Client: This site on peptidase S16 from Actinomycetota poses a mixed chemical problem: helices rich in valine and leucine lie beside loops bearing both positive and negative charges. How can a minibinder accommodate both?

The target is: MIQRMDTPLFPLHVVLFPGSAMPLHVFEPRYRALMERVLSDDRRFGVLAIRRGPEVGGYADTFRIGTMAVVEQVQRAPDGSMAIIVTGHERFAVDVRLPDDPYPIGEVTILDEQPGEHPSKELPGARAAVNRYLSVVARVHGDDVVAPTLPDDVVSASFALASTLTLDLPERQRLLEAPDAANRLKLVAELAKREALLLEAVGPSVGRPTDAVSPN

The starting binder is: MNEELKEIFEDFFLEMLFAAANGNARQLHVRFIKLIYKISRVVKDEDELEKLIEKLIEFFEEFIEAFEENGGNGNAGQFIFEEEFEEIREEFFG

Consultant: Greasy surfaces generally need matching shapes, and charges need partners or water. Every structure here is a prediction, and every effect on binding is computed from it rather than measured.

Client: How does the first trial, V30I+I53R+E61G, fare?

Consultant: It outperforms the start in silico and becomes the running best. Binder Ile30 brings more hydrocarbon to the same target residues as valine: Val137, Thr166 and Leu199. Binder Arg53 and His29 gain hydrogen bonds to the target backbone at Ser205 and Gly207, respectively. Any of these could contribute.

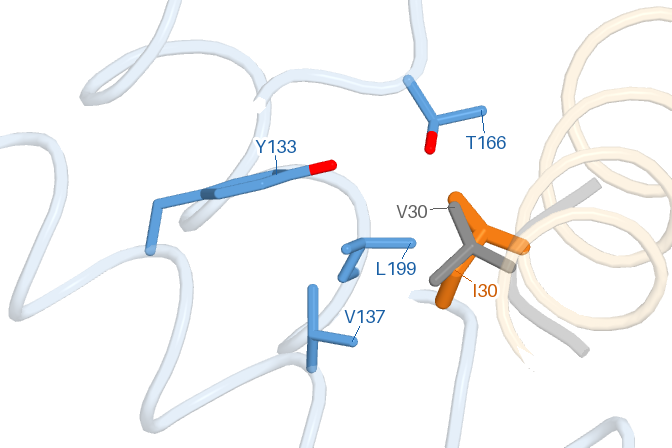
V30I beside target Val137, Thr166 and Leu199, with the old side chain gray, the new one orange and target residues blue. These views use one predicted model apiece and draw its polar contacts as dashes; the discussion ignores those that don't recur across predictions.

Client: What about adding L14Y+R26V+I57L+N75L?

Consultant: That is computed to be favorable, and all four carry forward. Binder Val26 keeps target His141 but gives up arginine's salt bridge to Asp143, while binder Tyr14 meets target His13 as leucine did. The contacts don't explain the gain.

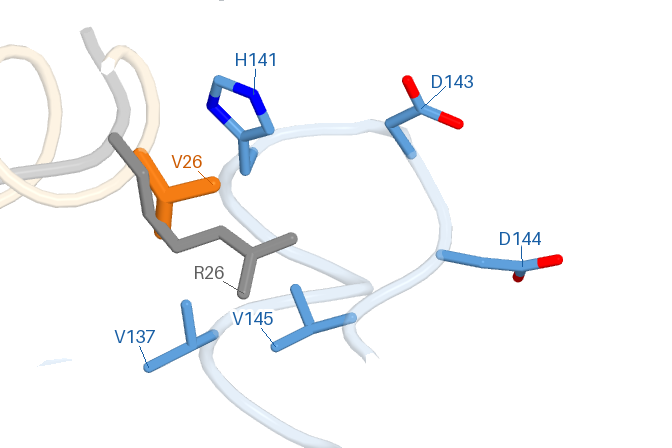
R26V near target Val137, His141 and Asp143.

Client: And E10D+K34A+F60H?

Consultant: It is far inferior to the running best by the score. Binder Lys34 paired with target Asp168 and Glu195 and hydrogen-bonded to the Thr166 backbone, which alanine's methyl cannot do. The binder's shorter Asp10 also loses target Arg52. Lost polar pairing is a likely cause.

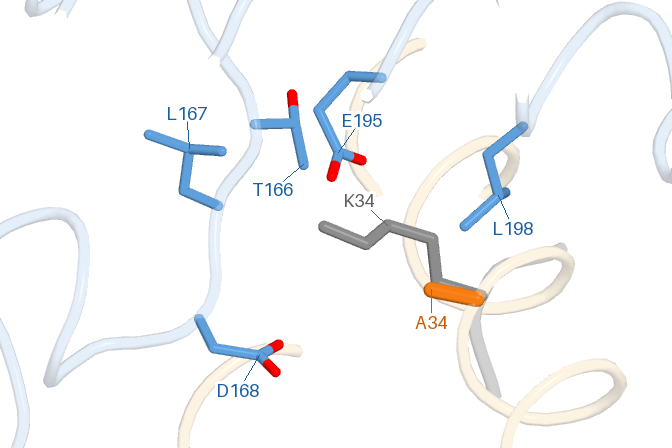
K34A with target Thr166, Asp168 and Glu195.

Client: What does H29L+I30F+F60L do?

Consultant: It underperforms badly in silico, and the binder can no longer be placed reliably. Leucine cannot make binder His29's hydrogen bonds to target His141 and Gly207, and phenylalanine may overcrowd Ile30's space.

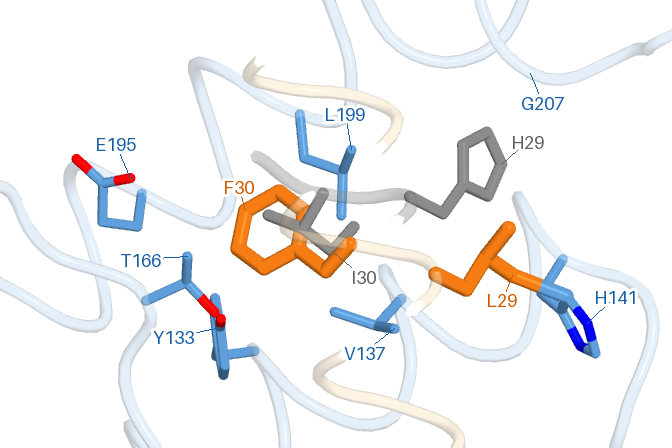
I30F and H29L amid target Val137, His141, Leu199 and Gly207.

Client: How about Y14W+F18V+N22W?

Consultant: This trial is computed to be unfavorable. Binder Trp22 spreads beyond target Pro23 to Ala21 and Met22, and the other swapped positions keep their partners, but binder Glu10 loses its salt bridge to target Arg52. Broader contact need not mean better fit.

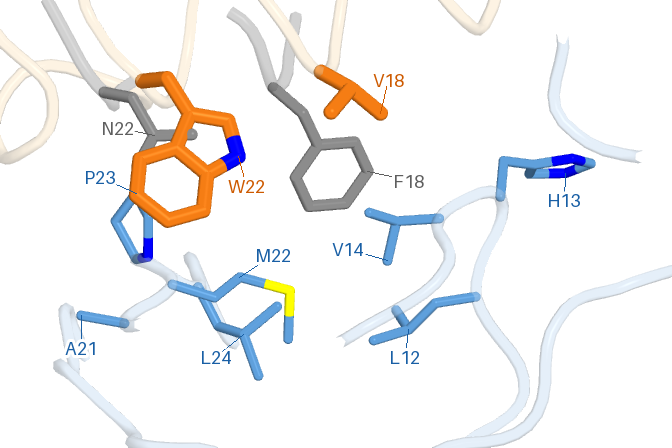
N22W and F18V near target Val14, Ala21, Met22 and Pro23.

Client: And Y14T+E15H+I30L?

Consultant: It is inferior by the score. Binder Leu30 keeps isoleucine's neighbors, but binder Lys34 loses its hydrogen bond to target Thr166, and Glu10 its bridge to target Arg52. Leucine's different branching may disturb the fit.

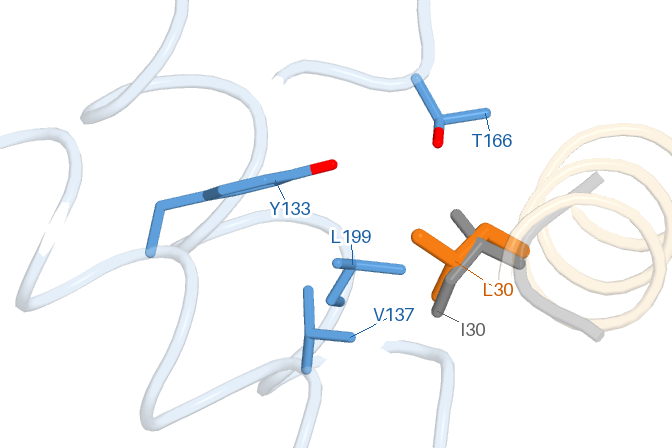
I30L against target Val137, Thr166 and Leu199.

Client: What happens with N22Y+I33K+Y37M+E68Y?

Consultant: The set is computed to be strongly unfavorable. Binder Ile33 lay against target Val202, Gly203 and Val206, whereas lysine meets Val140 instead. The binder shifts and loses its His29 hydrogen bonds. A charge probably suits this nonpolar patch poorly.

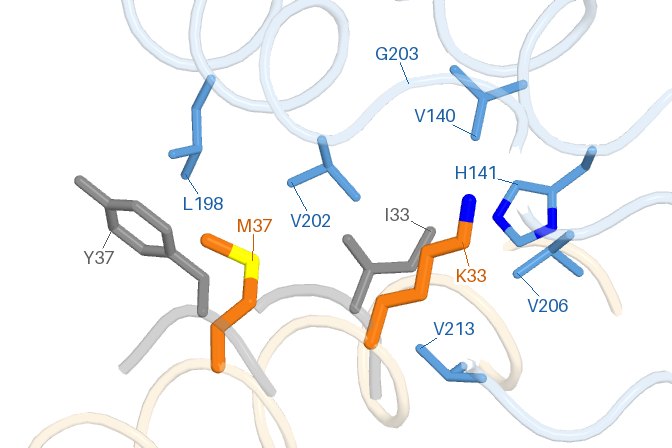
I33K and Y37M with target Val140, Leu198, Val202 and Val206.

Client: Where does E15D+N22S+V26F land?

Consultant: It underperforms in silico. Binder Phe26 adds target Val137 and Val145, but the binder's small Ser22 leaves target Pro23, and its Arg31 loses a hydrogen bond to the target's Leu167 backbone. The losses may outweigh the added packing.

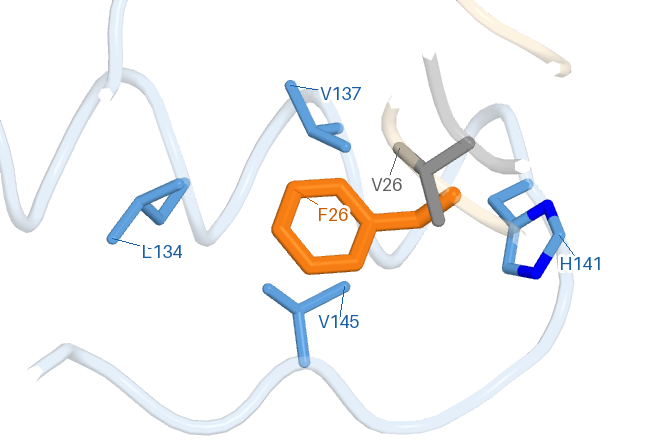
V26F beside target Val137, His141 and Val145.

Client: And D11V+A21N+I36A?

Consultant: By the score, it is inferior. Valine cannot replace binder Asp11's salt bridge to target Arg52, and neighboring Glu10 loses its bridge too. Binder Ala36 still meets target Val206, presumably covering less than isoleucine.

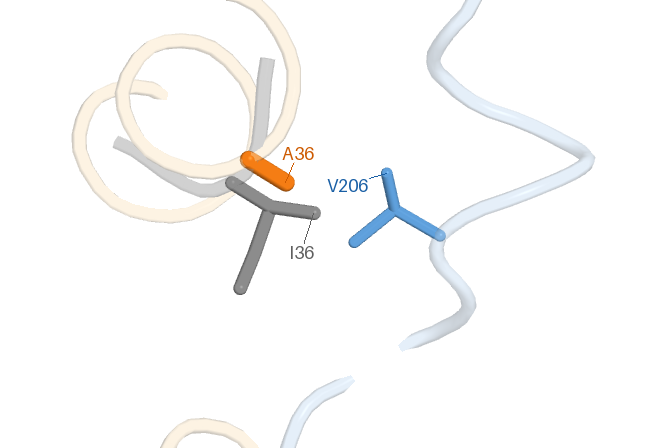
I36A next to target Val206.

Client: What of F60L+I64M+G74P?

Consultant: These swaps are computed to be unfavorable together. Binder Phe60 rested its ring on target Pro209, a contact leucine does not hold. New packing appears at target His25 and Gln75, but contacts with target Arg52, Pro23 and Gly207 drop away, perhaps at greater cost.

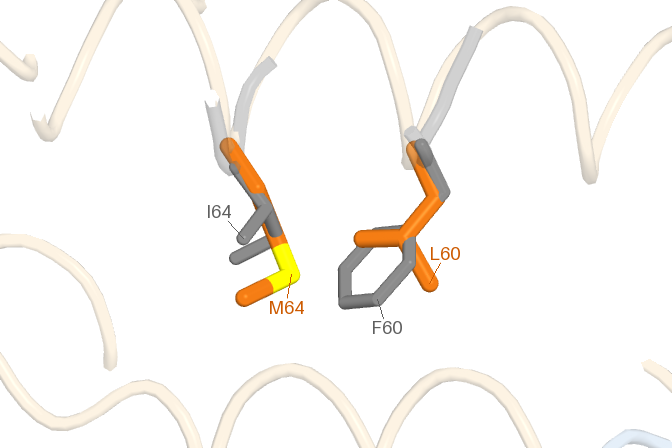
I64M and F60L, with the old binder laid onto the new pose.

Client: How does F18T+K38E+I64L compare?

Consultant: It underperforms the running best in silico. Reversing binder Lys38's charge removes its salt bridge to target Asp168, and binder Lys34 loses that partner too. Repulsion between acids is plausible, though binder Thr18 also largely withdraws from target Val14.

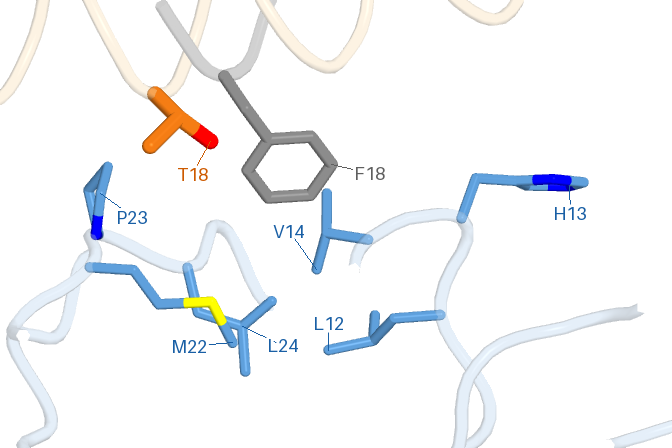
F18T near target His13, Val14 and Pro23.

Client: And E7N+F18A+R31H?

Consultant: It is superior by the score and becomes the running best. Binder Asn7 gains contact with target Arg52. Binder His31 retains target Thr166, while binder Glu15 gains bonds to target Arg172 and the Leu169 backbone. Removing a positive charge near Arg172 may help, and binder Phe18's packing on target Val14 appears dispensable here.

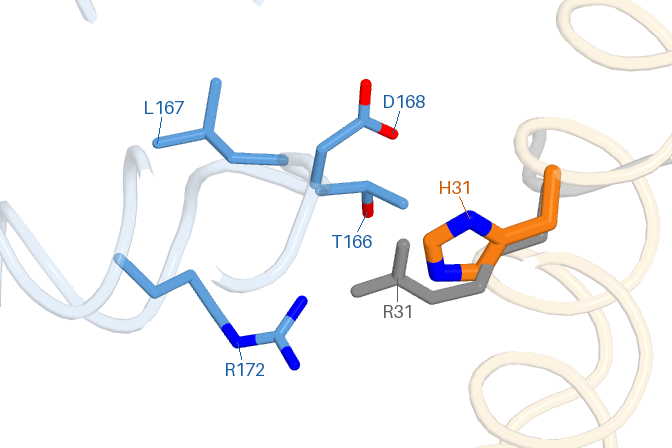
R31H with target Thr166, Leu167 and Arg172.

Client: What follows from E15Q+Q27L+I30L?

Consultant: It underperforms sharply in silico. Neutral Gln15 on the binder trades glutamate's bonds for one to the target's His13 backbone, and binder Asn7 leaves target Arg52. Both new leucines keep their predecessors' partners, so the contacts leave the size of the drop unexplained.

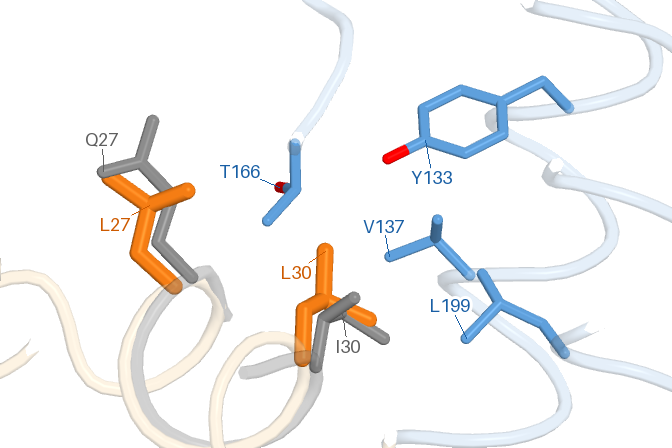
I30L and Q27L by target Val137, Thr166 and Leu199.

Client: And D11Y+Y14E+K34P?

Consultant: That is computed to be highly unfavorable, with no dependable placement on the target. Binder Asp11 and Lys34 both supplied salt bridges, and proline, lacking a backbone amide hydrogen, probably distorts the binder's second helix.

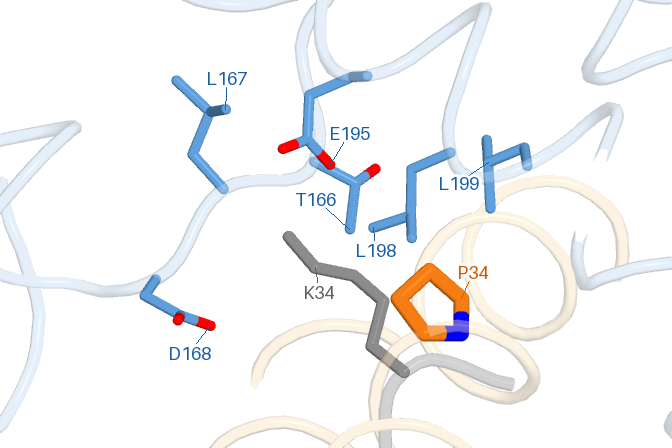
K34P laid onto the earlier design's pose, near target Thr166, Asp168 and Glu195.

Client: How about E15L+A21L+E65R?

Consultant: It outperforms the running best in silico and replaces it. Binder Ala21 only grazed target Pro23, whereas leucine settles against Pro23 and Leu24. Binder Leu15 forfeits glutamate's bonds but removes an acid near target Asp168. Added nonpolar burial and reduced repulsion may both help.

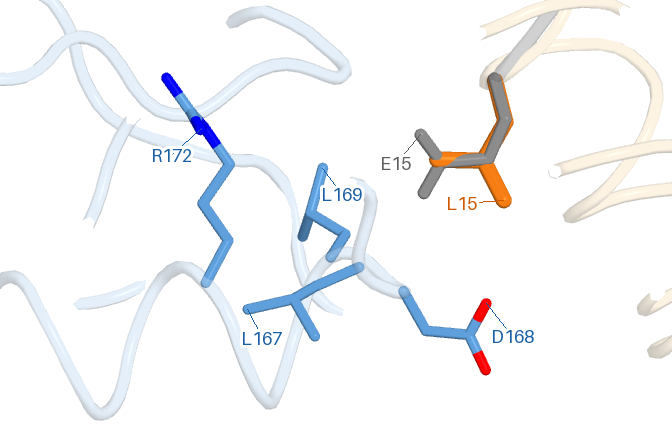
E15L beside target Asp168, Leu169 and Arg172.

Client: What does M1S+N7R+L21M+A25P give?

Consultant: The result is inferior by the score. Binder Met21 only brushes the target's Pro23 strand, where leucine packed. Binder Arg7 puts a positive charge beside target Arg52, which loses its bridge to binder Glu10. Either change could be responsible.

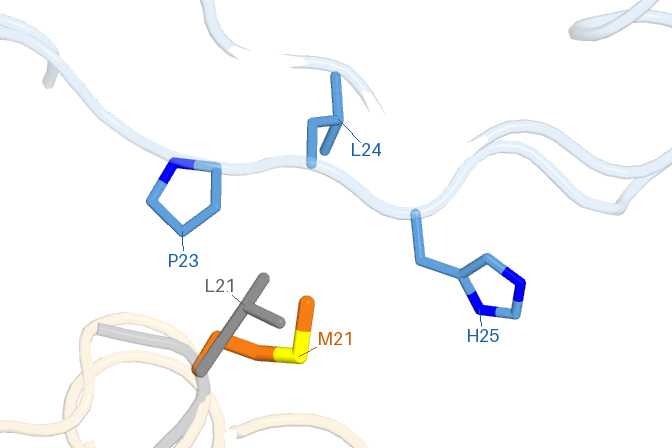
L21M along target Pro23, Leu24 and His25.

Client: And M1G+A25P+I36Q?

Consultant: It underperforms by a wide margin in silico. Binder Gln36 still touches target Val206, but sets a polar amide where hydrocarbon sat, probably a poor match. Binder Arg53 also loses its bond to target Ser205, and the proline may share the blame.

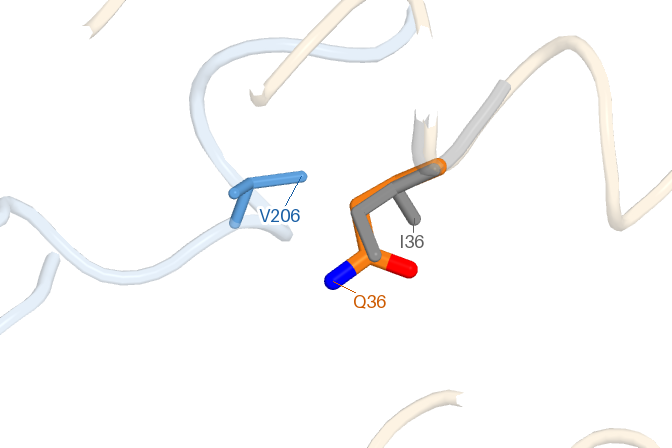
I36Q against target Val206.

Client: Which design is best overall?

Consultant: The one combining V30I+I53R+E61G, L14Y+R26V+I57L+N75L, E7N+F18A+R31H and E15L+A21L+E65R, which is far superior to the start by the score and has a confidently predicted interface.

Its sequence is: MNEELKNIFEDFFYLMLAAALNGNAVQLHIHFIKLIYKISRVVKDEDELEKLREKLLEFFGEFIRAFEENGGNGLAGQFIFEEEFEEIREEFFG

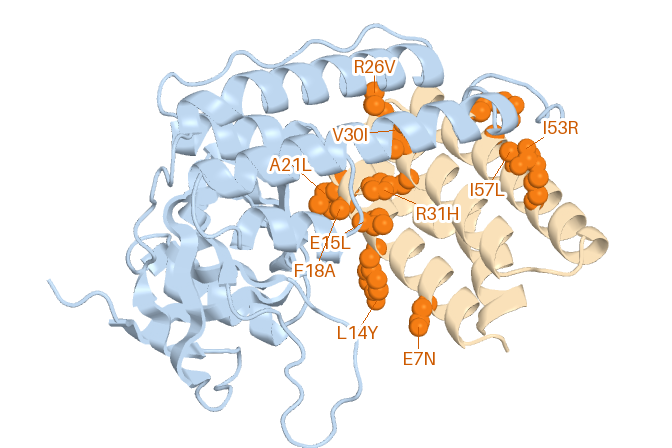
The final complex, with the target pale blue, the binder pale orange and side chains that differ from the start as orange spheres.

Client: So what does this target want from a binder?

Consultant: The swaps come in groups, so individual preferences are inferences. The predictions favor a nonpolar face on the binder's second helix: Ile30 against target Val137 and Leu199, and Phe32, Ile33, Ile36 and Tyr37 along target Leu198, Val202 and Val206. Around it they favor polar partners, with binder His29 hydrogen-bonding to target His141 and Gly207, and binder Lys34 and Lys38 pairing with target Glu195 and Asp168.

On the flanks, they favor binder acids at 10 and 11 facing target Arg52, leucine at 21 on target Pro23 and Leu24, arginine at 53 reaching the target's Ser205 backbone, and phenylalanine at 60 on target Pro209.

They disfavor binders with charged or polar residues at 33 or 36, leucine or phenylalanine at 30, alanine or proline at 34, an acid at 38, or a positive charge beside target Arg52.